Our starting design was a 121-residue nanobody, and its target was an AMP-binding enzyme from Actinomycetes, possibly just one domain of it. The structures were all computer models, so every effect on binding is a prediction.

The target sequence: MIVGRIKDVINRAGEKVSAEEVERQLRTHPAVQDAAVIGVADTVLGERTYAFVVLDQADIRPSAMKEFLRGRGLATYKIPDRLIPVPQLPRTPMGKVDKKALRKLAPAVE

The starting nanobody: EVQLVESGGGLVQPGGSLRLSCAASGRTSSIAAMGWFRQAPGKGRELVASIWIRRRIRYYPDSVEGRFTISRDNAKRMVYLQMNSLRAEDTAVYYCAAFVSSSPRSLEVYWGQGTQVTVSS

Residues are numbered sequentially along each chain, not by an antibody scheme. The nanobody sat over a largely nonpolar stretch of the target, running from a strand at L83 and I84 into a loop through V86, P87 and Q88. CDR2 covered the target's P62 and P85 through P87. CDR3 reached its L105 and made backbone hydrogen bonds to its Q88 and R91, while framework residues held the edges.

## Round 1: Y59R/P104T

We began with Y59R/P104T. In CDR2, Y59 lay against the target's P62, L83 and P85, and in CDR3 the backbone of P104 hydrogen-bonded to the target's Q88. Predicted binding was much weaker, with no reliable placement of the nanobody. Putting a charge on a nonpolar patch or loosening the loop could each have been responsible.

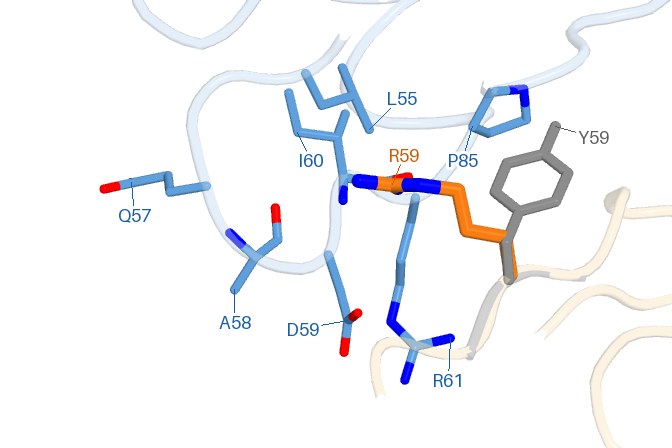
Y59R laid onto the earlier pose near target I60, R61 and P85, with the old side chain gray, the new one orange and the target blue. These views use one predicted model apiece and draw its polar contacts as dashes; the text counts only contacts that most of the models share.

## Round 2: S101F/V109L

Next came two CDR3 substitutions, S101F/V109L, where S101 had touched the target's Q88 and V109 its L105. The predicted effect was strongly negative, and the model offered no trustworthy complex. Both side chains grew, so crowding was a plausible cause.

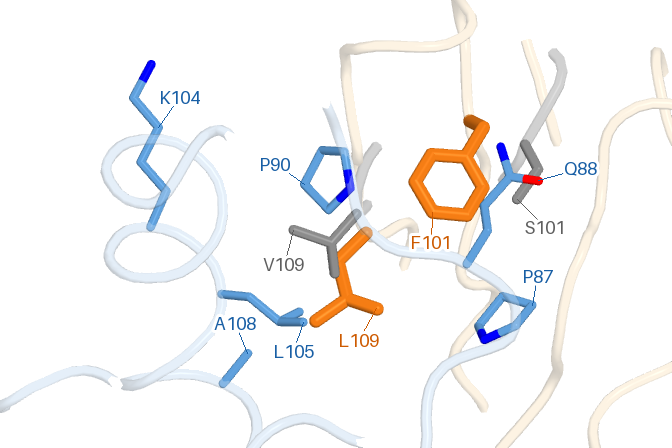
S101F/V109L with target P87, Q88, K104 and L105.

## Round 3: W52L

W52L changed a CDR2 tryptophan that spanned the target's P85, V86 and P87. This variant was predicted to bind better and became the working design. Leucine kept V86 and P87, the binder's A33 joined it on P87, and S101 gained a hydrogen bond to the target's Q88. A smaller nonpolar side chain may have let its neighbors settle closer.

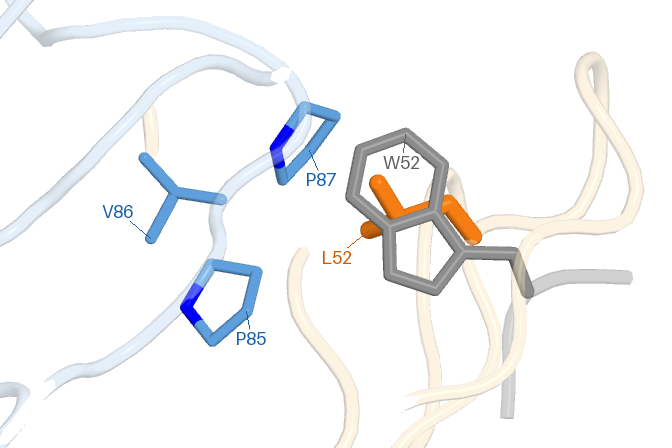
W52L with target P85, V86 and P87.

## Round 4: Y59R

Here Y59R stood alone, removing the ring from the target's P62, L83 and P85. It gave a far poorer predicted binder, with no dependable pose. Arginine was thus damaging without P104T, probably because a flexible, charged side chain suited that nonpolar patch badly.

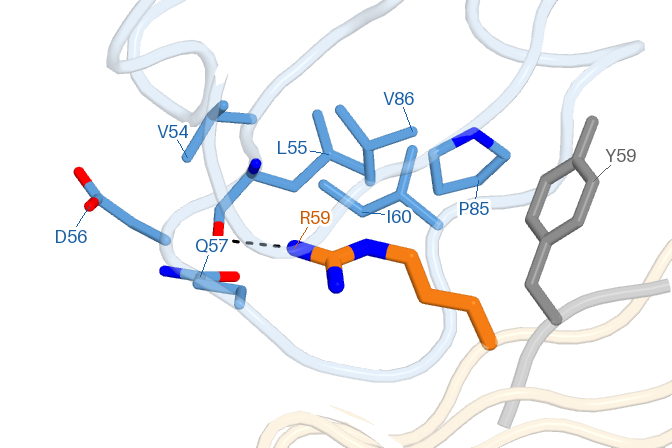
Y59R with target L55, I60 and P85.

## Round 5: R55L/S106G

In R55L/S106G, the CDR2 arginine had hydrogen-bonded to the backbone of the target's L55, and the backbone of S106 in CDR3 had bonded to the target's Q88. The pair was expected to hurt badly, and no convincing complex emerged. Leucine has no side-chain donor and glycine may have slackened CDR3, but the two effects could not be separated.

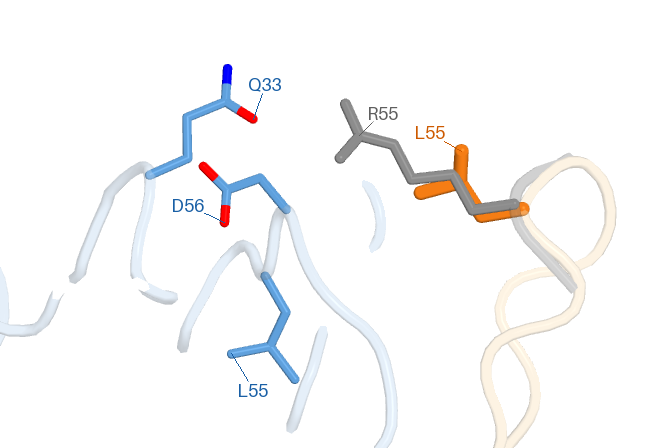
R55L laid onto the earlier pose, with target Q33, L55 and D56.

## Round 6: S101Y

S101Y replaced the serine that now hydrogen-bonded to the target's Q88. Predicted binding was far weaker, and the nanobody's position became uncertain. Together with the phenylalanine of round 2, this suggested too little room for an aromatic ring.

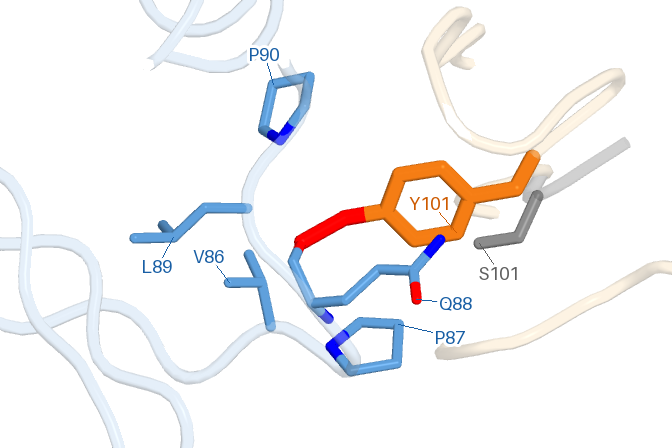
S101Y with target P87, Q88 and L89.

## Round 7: Y59W

Y59W enlarged the ring resting on the target's P62, L83 and P85. The predicted effect was neutral, so the tyrosine stayed. Tryptophan kept all three partners, reached the target's L55 and I60, and hydrogen-bonded to its L83 backbone. Losses elsewhere, including the binder's D62 against the target's P62, may have offset those gains.

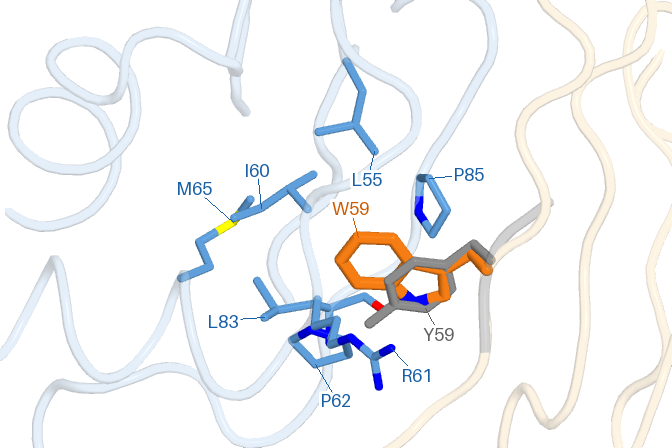
Y59W with target L55, I60, P62, L83 and P85.

## Round 8: S50L/S101V

S50L/S101V exchanged two serines: S50 in CDR2 only grazed the target's P85, while S101 bonded to its Q88. Predicted binding was stronger, and both substitutions entered the working design. L50 now packed against P85, and V101 against P87 and Q88. Modest nonpolar side chains seemed to fill gaps around the prolines, though neither could be credited separately.

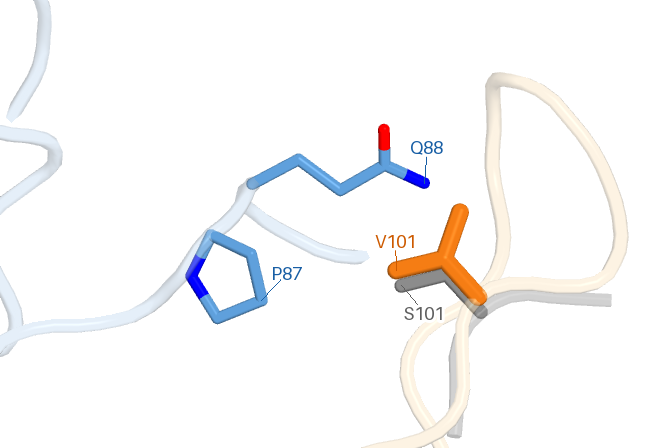
S101V with target P87 and Q88.

## Round 9: L52E/V109L

We then came to L52E/V109L. L52 had covered the target's V86 and P87, and V109 its K104 and L105. The variant was predicted to bind worse. Glutamate hardly reached the surface, and L109 kept only L105. A carboxylate was probably a poor match for valine and proline, although the change at 109 may have contributed.

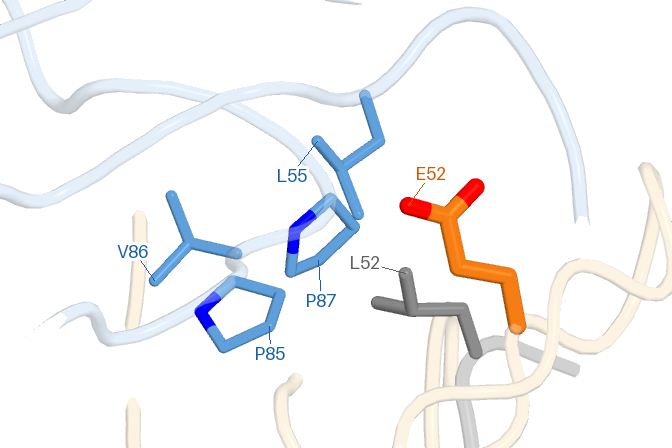
L52E with target L55, P85, V86 and P87.

## Round 10: Y59L

Y59L put an aliphatic side chain where the ring met the target's P62, L83 and P85. The predicted effect was large and negative. Leucine held only P85, and neighboring CDR2 residues lost contacts too. Being nonpolar was apparently not enough, since bridging this patch seemed to take a broad, flat ring.

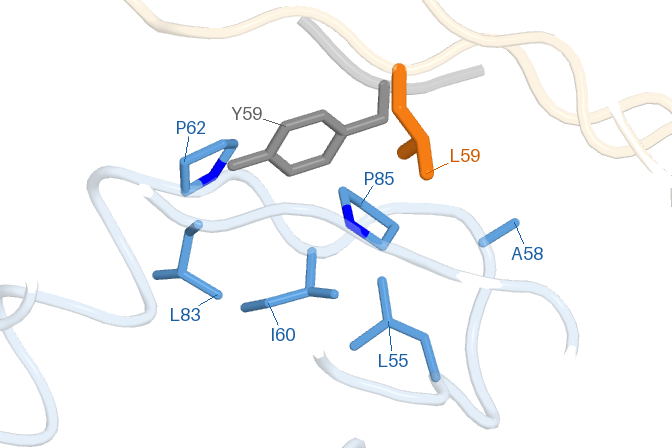
Y59L with target P62, L83 and P85.

## Round 11: L52S/L107I

L52S/L107I altered two leucines that shared the target's V86 and P87, with L107 in CDR3 also touching its P90 and L105. The result was a much poorer predicted binder. Serine made no lasting contact, isoleucine lost V86, and the binder's F99, V109 and W111 each lost a partner. Uncovering V86 from both sides may have loosened the whole interface.

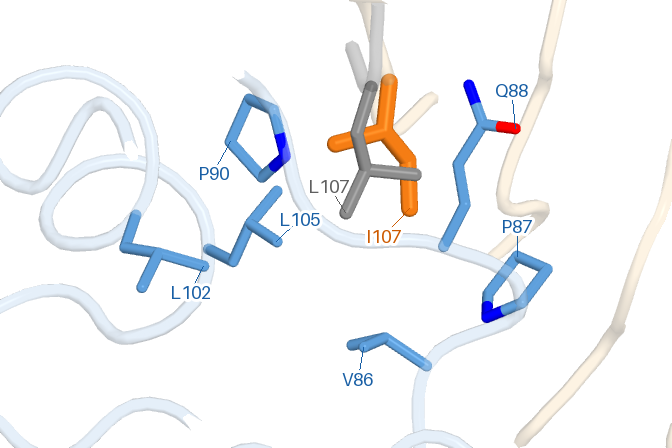
L107I with target V86, P87, P90 and L105.

## Round 12: R55K/Y59F

R55K/Y59F made two conservative changes in CDR2. R55 had hydrogen-bonded to the target's Q33 and L55 backbone, and Y59 still sat on its P62, L83 and P85. The pair was expected to help, and both joined the working design. Lysine kept only the backbone bond, while phenylalanine kept all three partners. The tyrosine hydroxyl looked dispensable, but the contacts did not explain the gain.

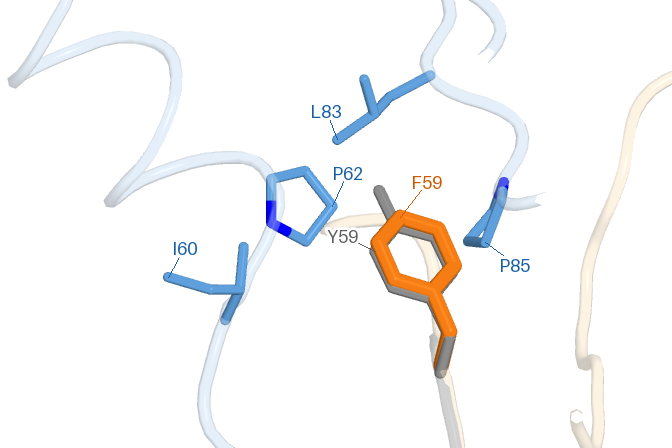
Y59F with target I60, P62, L83 and P85.

## Round 13: P104Y/L107D

With P104Y/L107D we returned to CDR3, where the P104 backbone bonded to the target's Q88 and L107 lay among its V86, P87, P90 and L105. This design was predicted to bind far worse and had no credible pose. Burying aspartate among those nonpolar residues would likely be costly, and losing proline may also have disturbed the loop.

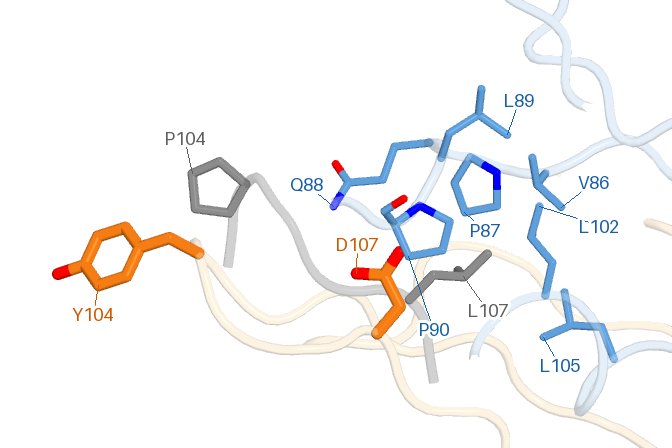
P104Y/L107D laid onto the earlier pose, with target V86, P87, Q88, P90 and L105.

## Round 14: F99W

F99W enlarged a CDR3 ring that touched the target's I84, V86, P87 and L105. Predicted binding was weaker. Tryptophan kept only V86 and P87, and the framework's R45 lost its backbone bond to the target's P107. The larger ring probably fitted this space less well.

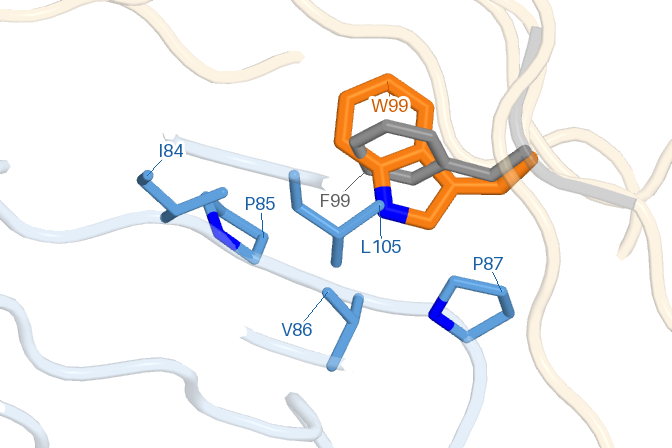
F99W with target I84, V86, P87 and L105.

## Round 15: L52D/L107T

L52D/L107T made both leucines polar. L52 had by then covered the target's P85 through P87, and L107 its V86, P87, P90 and L105. The predicted effect was sharply negative. Aspartate merely brushed P87, while threonine kept P90 and hydrogen-bonded to the target's Q88 backbone. That bond apparently could not repay the lost nonpolar packing.

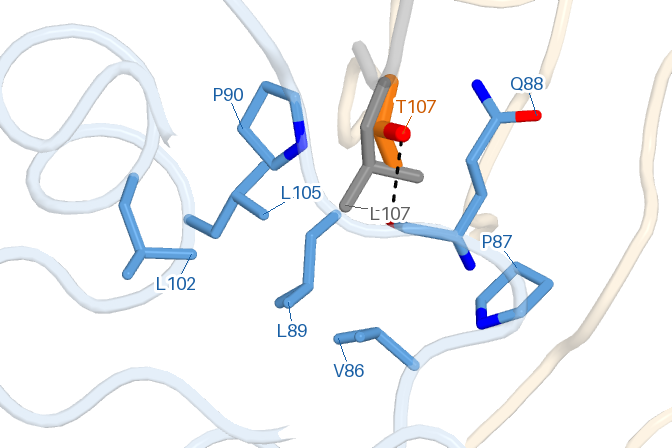
L107T with target V86, P87, Q88, P90 and L105.

## Round 16: L52F/F99M

In L52F/F99M, the outgoing leucine touched the target's P85 through P87, and the outgoing phenylalanine its I84, V86, P87 and L105. Predicted binding was about the same, and the working design stood. F52 kept every partner and M99 lost only I84. Both positions seemed to tolerate other nonpolar shapes, at least in combination.

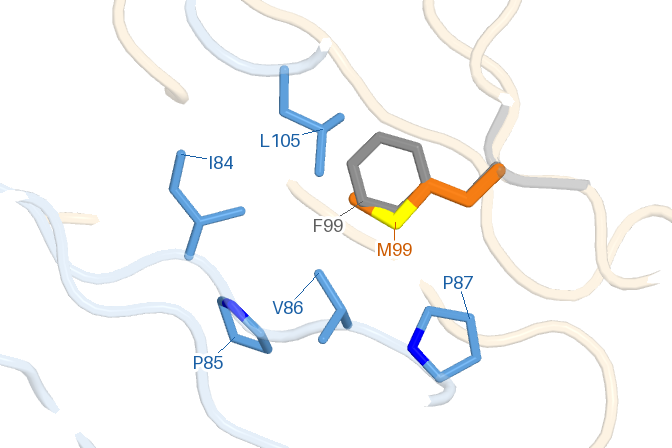
F99M with target I84, V86, P87 and L105.

## Round 17: A33E/S106T

A33E/S106T changed a CDR1 alanine that just skimmed the target's P87, along with the serine whose backbone bonded to its Q88. The pair was expected to hurt. T106 kept that bond, and E33 packed on the target's V86 and P87 and bonded to the V86 backbone. However, the binder's L52 lost both residues, suggesting that glutamate had displaced a better-suited neighbor.

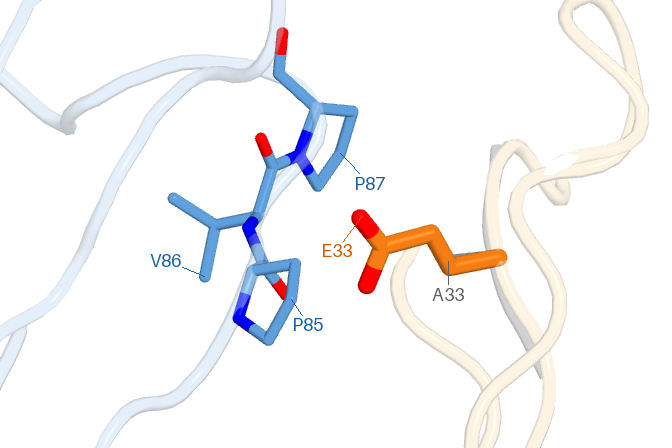
A33E with target P85, V86 and P87.

## Round 18: F99L/L107M

F99L/L107M changed two residues that shared the target's V86, P87 and L105, with F99 also on its I84 and L107 on its P90. The variant was predicted to bind about equally well and was not adopted. L99 kept P87 and L105, while M107 kept V86, P87 and P90. Between them they still covered most of the patch, which may explain the tolerance.

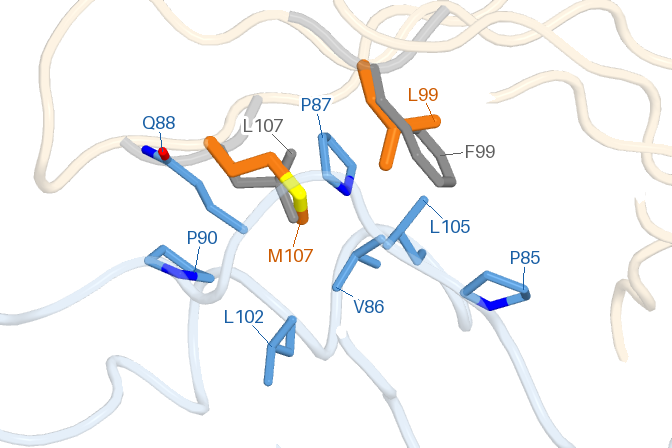
F99L/L107M with target V86, P87, P90 and L105.

## What the target wants

The best design came from round 12 and carried S50L/W52L/R55K/Y59F/S101V. It was predicted to bind far better than the start, with a confidently modeled interface.

Its sequence: EVQLVESGGGLVQPGGSLRLSCAASGRTSSIAAMGWFRQAPGKGRELVALILIRKRIRFYPDSVEGRFTISRDNAKRMVYLQMNSLRAEDTAVYYCAAFVVSSPRSLEVYWGQGTQVTVSS

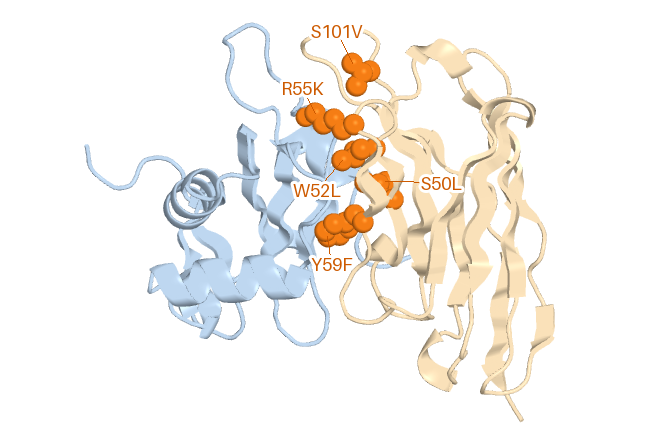
The final complex, with the target pale blue, the binder pale orange and side chains that differ from the start as orange spheres.

The predictions favored close nonpolar cover of the target's I84 through P87, P90 and L105. On the binder, that meant leucine at 50 and 52, valine at 101, phenylalanine at 99 and leucine at 107. Phenylalanine at 52, leucine or methionine at 99, and methionine at 107 were tolerated in the pairs tried. Position 59 needed an aromatic ring across the target's P62, L83 and P85.

Around that core, the favored design kept a donor at 55 for the target's L55 backbone, the CDR3 backbone bonds from positions 103 through 106 to the target's Q88 and R91, and a salt bridge from the framework's E65 to the target's R61.

The predictions argued against arginine or leucine at 59, aromatic rings at 101 and tryptophan at 99. On evidence from paired substitutions only, they also disfavored polar or charged side chains at 52 and 107, glutamate at 33, and replacing P104. Across these models, an added hydrogen bond was a poor trade for lost nonpolar packing.